A protein surface built largely from β-strands poses a mixed chemical problem: a binder must cover nonpolar side chains while finding partners for the polar groups it shields from water. The site here, on a ChsH2 C-terminal OB-fold domain-containing protein from Alphaproteobacteria, combined aliphatic residues with threonines, glycines and a glutamate. The binder was a 113-residue nanobody. All structures and binding effects described here were predicted by computation, not measured in a laboratory.

Target sequence: MKRPVQENLFEEGPPPRLLGSRCRETGELFYPVQAMNPVTHREGTMEQVALPSTGVLLNFSRIARAAPGLPSPFAIGIIALDGGPTLTAQLTDWQDVDLRTGMPVEMTLGCVRTEPDGTSLIGPQYRPAGGSRT

Starting nanobody: DVQLVESGGGLVQPGGSLRLSCAASESIFRGNVMAWYRQGPGEQRELVAVISARGIAGYADSVKGRFTISRDNAKNMVYLLMSNLRPEDTAVYYCNRVSSTPWGQGTQVTVSS

The predicted pose of the binder on its target:
């Protein structure tokens, strides 16, 4: 059994993308979806958008033993998405790669947690992206 | 015409400090993750530090605790404060938007007794 970890958090793609907001006045992107611009404090300026699927790994941590239901071993990263929003997310496909600050990453969907009844919760994960981008 | 200008390099003794500056065009700088890279003699260019548009920084392991990246969004400037410098920090230092070309001329840092 599989279901999304949270409603209205992402679109499946291809490619999968997080949902967020853009301010029509400033062009600034935000995550998650916001009813009000948190910088200008103006209402009525925000539109829901799919965010860029790629970004830059700013920092990361590896945890050898995760809590029950989480992947083990487990890694989490702080990611600056292309376009500006910063977020924390699980990393995947990392064990055979030297994770480095500044590394390009891309979003994928995968099991972020398994519930006690065996249900897989599907959510956003980030993985090392191939090669240099031009 | 000029899109990236690095400055502040020089000759310094081991254990010394330098502060590098980078002036970037608005198109490179605004809203983007900025980084410092370095290229030592005979080596490939390597990332040293990154900073997001909102000021969240990350560092290569070799410089953690010794270097501090910062930015001034009003002036389109990126800085690298380097402390406790070692001979292996000798390199030409470059700034850029992450994963982007072209490059500036860089600024030479030489750590030598």

Residues were numbered sequentially along each chain, without an antibody numbering scheme. Each variant was built from and compared with the reference, the best design up to that point, initially the starting nanobody.

## Variant 1: R54N/S99D

Nanobody R54, in CDR2, formed a salt bridge with target E28 and a hydrogen bond to the target's L29 backbone; S99, in CDR3, had no lasting contact. Replacing both was predicted to destabilize the complex. N54 hydrogen-bonded to target T86 instead, and D99 lay against target R133. Either replacement could have been responsible.

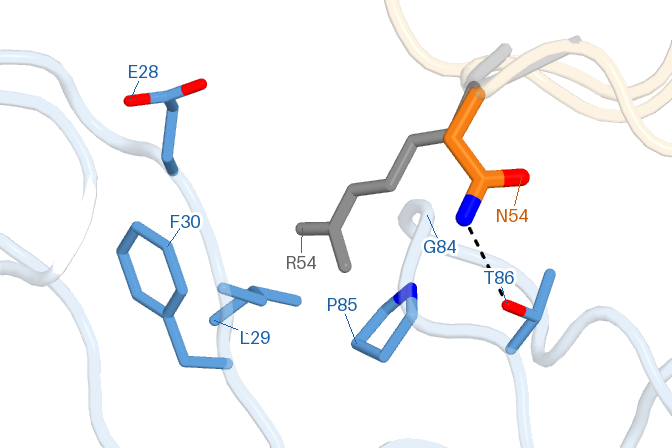
R54N near target E28, L29 and T86, with the old side chain in gray, the new one in orange and target residues in blue. Dashes in these pictures mark polar contacts in a single prediction; the description keeps to bonds found in a majority of the models.

## Variant 2: S52M/R54Y

This pair enlarged CDR2 residue S52, which grazed target L58, A80 and T86, and exchanged the salt-bridging R54 for tyrosine. Strong destabilization of the complex was predicted. No reliable binding geometry emerged; two bulky side chains may have crowded the loop against the target.

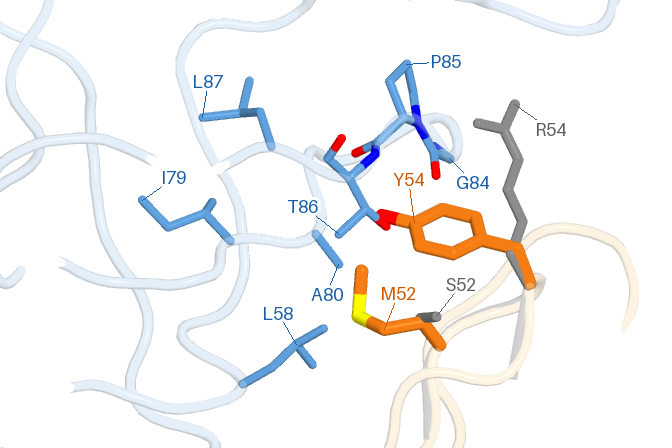
S52M/R54Y overlaid on the reference pose, near target L58, A80 and T86.

## Variant 3: V33L/V50I

The nanobody's V33 (CDR1) and V50 (CDR2) rested on target V56 and L58, respectively. Lengthening both was predicted to make the complex less stable. I50 stayed on L58 and nanobody I56 reached target I78, but L33 shifted to target A80, and nanobody V98 also lost target V56. The added bulk apparently rearranged the hydrophobic contacts at the expense of covering V56.

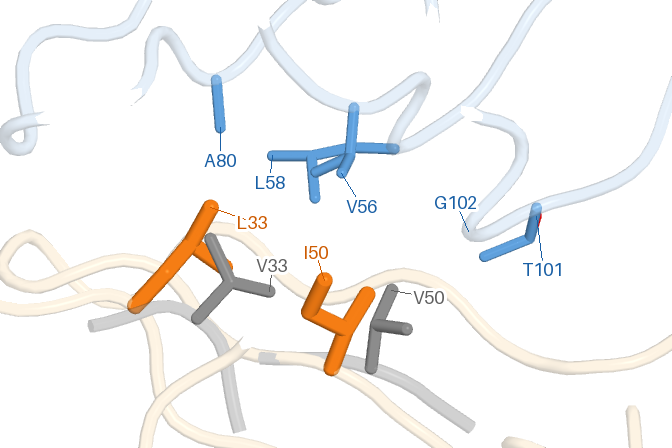
V33L/V50I with target V56, L58 and A80.

## Variant 4: R54K/G58A

Lysine replaced R54, the partner of target E28 and L29, while alanine replaced CDR2 residue G58, which skimmed target L58 and T101. The pair was predicted to destabilize the complex severely. K54 kept the salt bridge but not the L29 bond, and A58 remained marginal. Nanobody G31 gained a backbone hydrogen bond with target G84, while nanobody Y59 lost its backbone bond to target T101. Preserving the charge was evidently insufficient, and the new methyl may have disturbed the neighboring backbone.

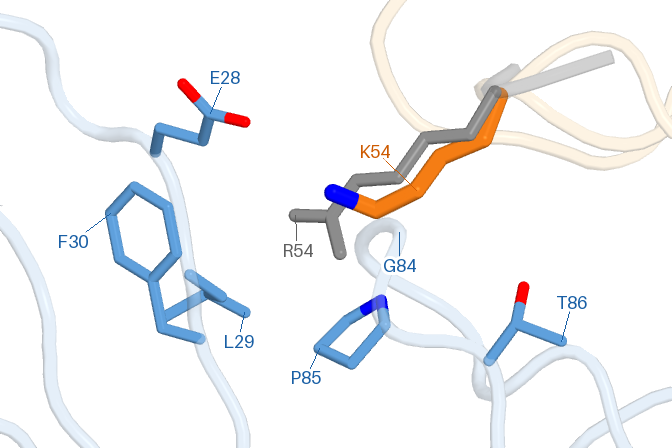
R54K near target E28, L29 and T86.

## Variant 5: I56F/Y59W

In CDR2, I56 lay across target L58 and T86, and the Y59 backbone hydrogen-bonded to target T101. With larger aromatics at both positions, the complex was predicted to lose stability. W59 retained the backbone bond, but F56 contacted only T86, suggesting that a flat ring fitted L58 less well than a branched chain.

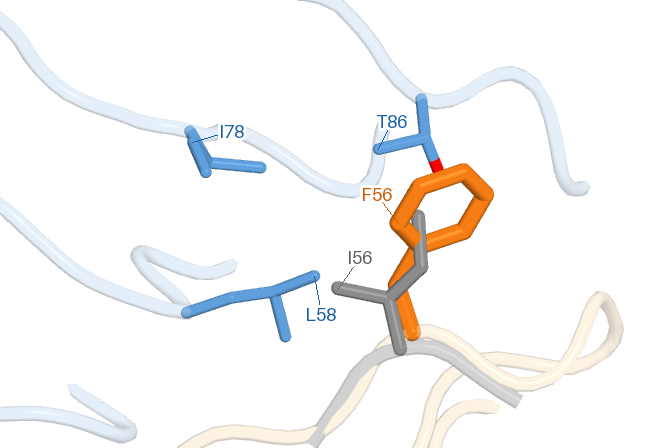
I56F with target L58, I78 and T86.

## Variant 6: V98I

CDR3 residue V98, which sat against target V56, was extended by one carbon. Predicted stability was essentially unchanged. I98 made the same contact, so either branched side chain seemed adequate.

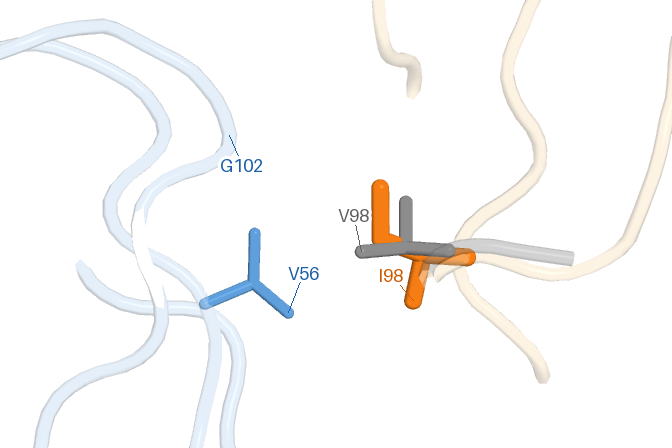
V98I beside target V56 and G102.

## Variant 7: R54L

Leucine alone replaced nanobody R54, which bonded to target E28 and L29. This was predicted to destabilize the complex greatly. The nanobody could not be placed with confidence, perhaps because a hydrocarbon side chain offered nothing to the surrounding polar groups.

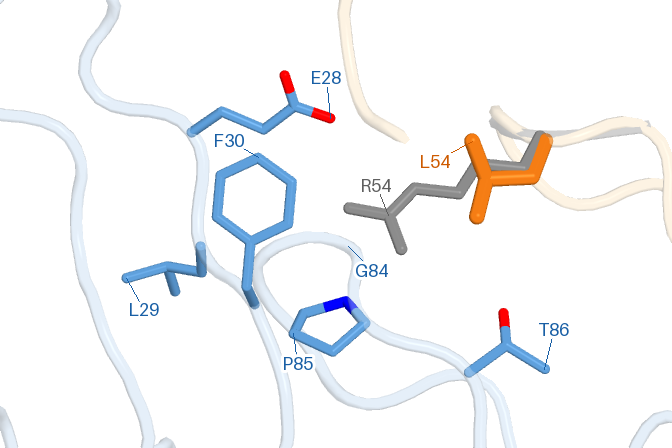
R54L superimposed on the reference pose, near target E28, L29 and T86.

## Variant 8: R54N

Asparagine again replaced the E28-binding R54 of the nanobody, this time with S99 intact. The complex was predicted to be about as stable as with the reference. N54 only brushed target T86, so the salt bridge appeared dispensable when a small polar residue took over. This pointed to S99D, alone or in combination, as the liability in variant 1.

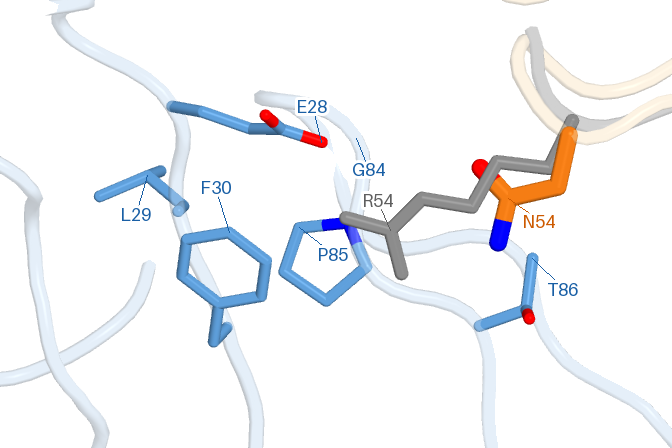
R54N with target E28, G84 and T86.

## Variant 9: V50N

Nanobody V50, in contact with target L58, became a polar residue of similar size. The prediction was a large loss of complex stability. No dependable pose was found, plausibly because burying an amide against leucine costs hydration without supplying a hydrogen-bond partner.

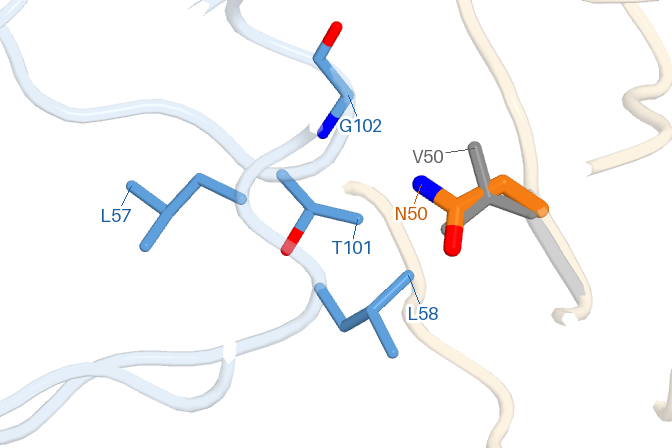
V50N laid over the reference pose, near target L58 and T101.

## Variant 10: R54W

Tryptophan took the place of nanobody R54 and its bonds to target E28 and L29. It was predicted to destabilize the complex sharply. The binding mode became uncertain, as with leucine and the tyrosine-containing pair, suggesting that this polar location accommodated large hydrophobic groups poorly.

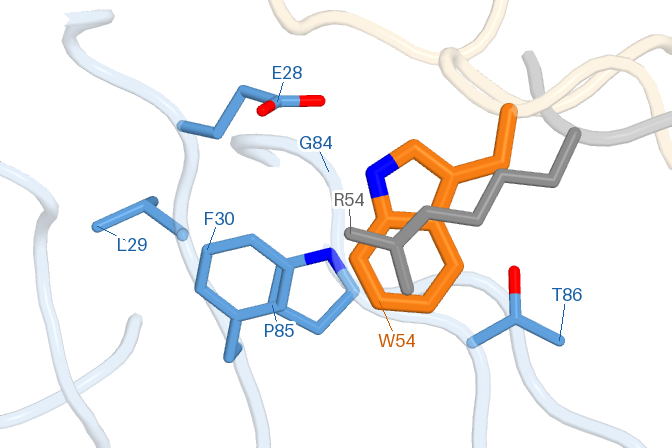
R54W near target E28, L29 and T86.

## Variant 11: S99H

Histidine was introduced at CDR3 residue S99, which had no persistent target partner. The replacement was predicted to stabilize the complex, and the variant became the reference. H99 hydrogen-bonded to the backbone of target G102 and leaned on target P104. Imidazole probably suited this spot because it combines hydrogen-bonding nitrogens with a flat face for proline.

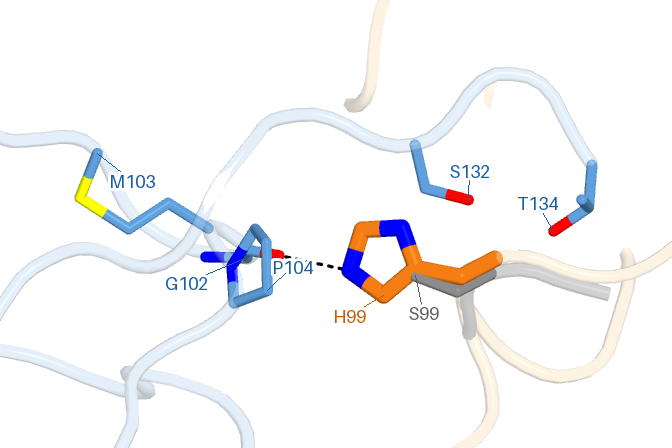
S99H with target G102, M103 and P104.

## Variant 12: G31F/R54D

CDR1 residue G31, in faint contact with target G84, became phenylalanine, and R54, still paired with target E28, became aspartate. Together they were predicted to stabilize the complex, and both were carried forward. F31 settled against target G27 and E28, while D54 hydrogen-bonded to target T86. The ring likely exploited the open surface at the glycine, and the short carboxylate suited a threonine hydroxyl, but their contributions were not separated.

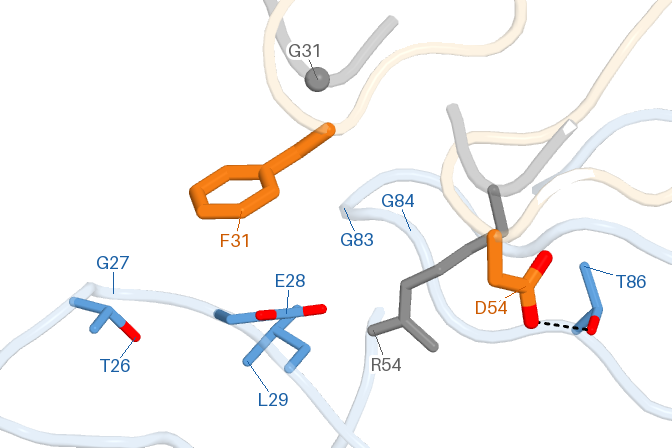
G31F/R54D with target G27, E28, G84 and T86.

## Variant 13: R30L/Y59K

In the reference, CDR1 residue R30 hydrogen-bonded to the backbone of target T26, and nanobody Y59 used its own backbone to bind target T101. Replacing both was predicted to leave the complex far less stable. L30 had no sustained contact; K59 kept the backbone bond, but framework residue L47 parted from T101. Losses at both edges of the interface may have added up.

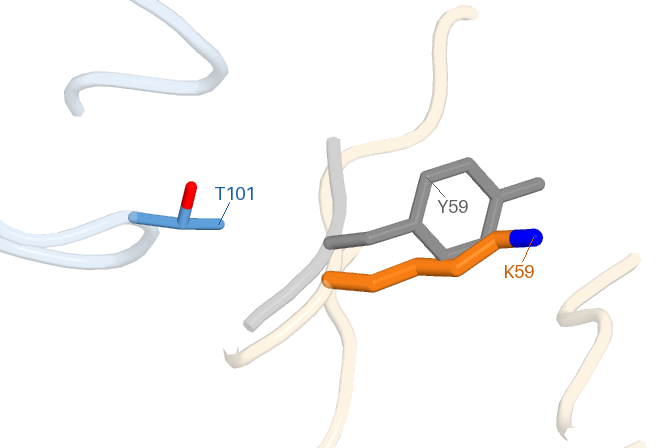
Y59K beside target T101.

## Variant 14: S52A/V98I

Nanobody S52, lightly touching target L58, A80 and T86, lost its hydroxyl, and V98, on target V56, again became isoleucine. Stabilization of the complex was predicted, and this variant became the reference. Both residues kept their previous neighbors, so the contacts did not explain the gain. The earlier neutrality of V98I suggested a benefit from removing a hydroxyl near nonpolar surface, although that comparison involved a different background.

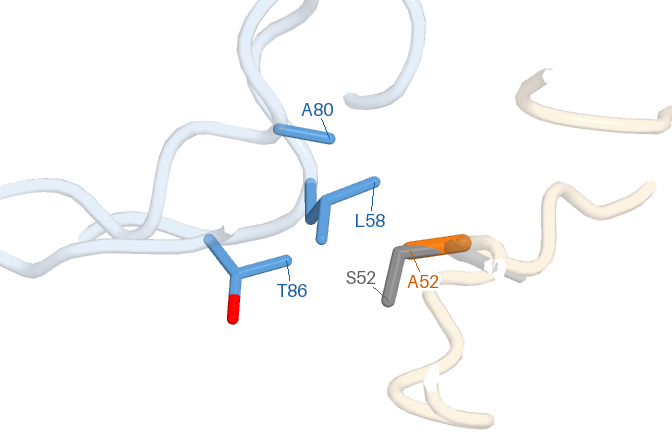
S52A with target L58, A80 and T86.

## Variant 15: H99P

Proline replaced nanobody H99, which engaged target G102 and P104. The change was predicted to destabilize the complex substantially. P99 made no steady contact; it lacked a hydrogen-bond donor and may also have constrained CDR3.

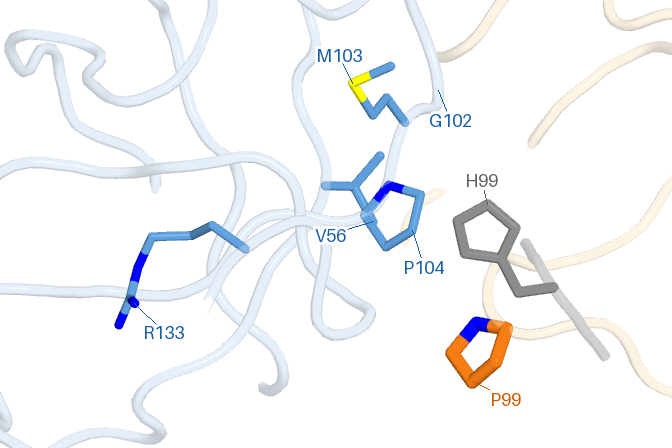
H99P near target G102, P104 and R133.

## Variant 16: F31W/Y59V

Nanobody F31 covered target G27 and E28 and shared a backbone hydrogen bond with target G84, whereas Y59 by now only grazed target T101. Their joint replacement was predicted to destabilize the complex. W31 retained only E28, and V59 remained peripheral. The larger ring may have fitted poorly, although Y59V could also have contributed.

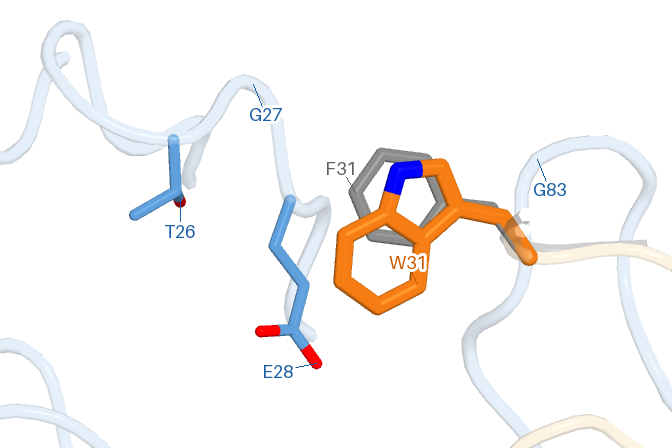
F31W with target T26, G27 and E28.

## Final design and site preferences

Variant 14 was the best design overall. Carrying G31F/S52A/R54D/V98I/S99H, it had a confidently modelled interface and was predicted to form a far more stable complex than the starting nanobody.

Final nanobody: DVQLVESGGGLVQPGGSLRLSCAASESIFRFNVMAWYRQGPGEQRELVAVIAADGIAGYADSVKGRFTISRDNAKNMVYLLMSNLRPEDTAVYYCNRIHSTPWGQGTQVTVSS

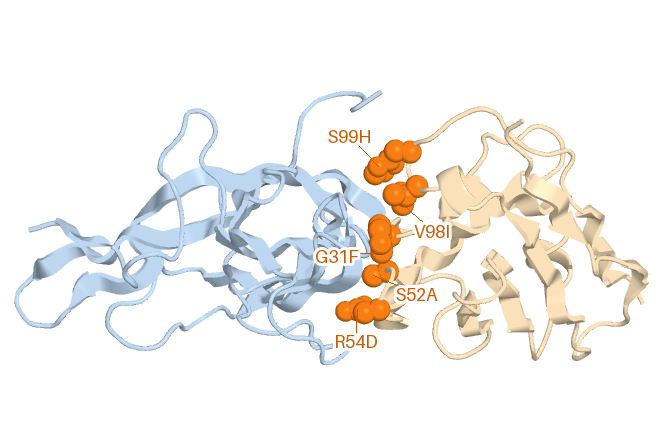
The final complex, with the target in pale blue, the nanobody in pale orange and side chains differing from the start as orange spheres.

The predictions favored compact aliphatic side chains at the center: nanobody V50 and I56 on target L58, valine or isoleucine at 98 on target V56, and probably alanine at 52. Around these, they favored rings and polar groups matched to the target's edges: F31 over target G27 and E28, H99 at target G102 and P104, and a short polar residue such as D54 near target T86. Nanobody R30 and L47, meeting target T26 and T101, appeared worth retaining.

The clearest things to avoid were asparagine at nanobody position 50, large hydrophobic residues at 54 and proline at 99. Paired replacements also cautioned, less conclusively, against aspartate at 99, tryptophan at 31 and extra bulk at 33, 50, 52, 56 or 58. A salt bridge to target E28 was neither necessary nor sufficient for favorable predicted binding.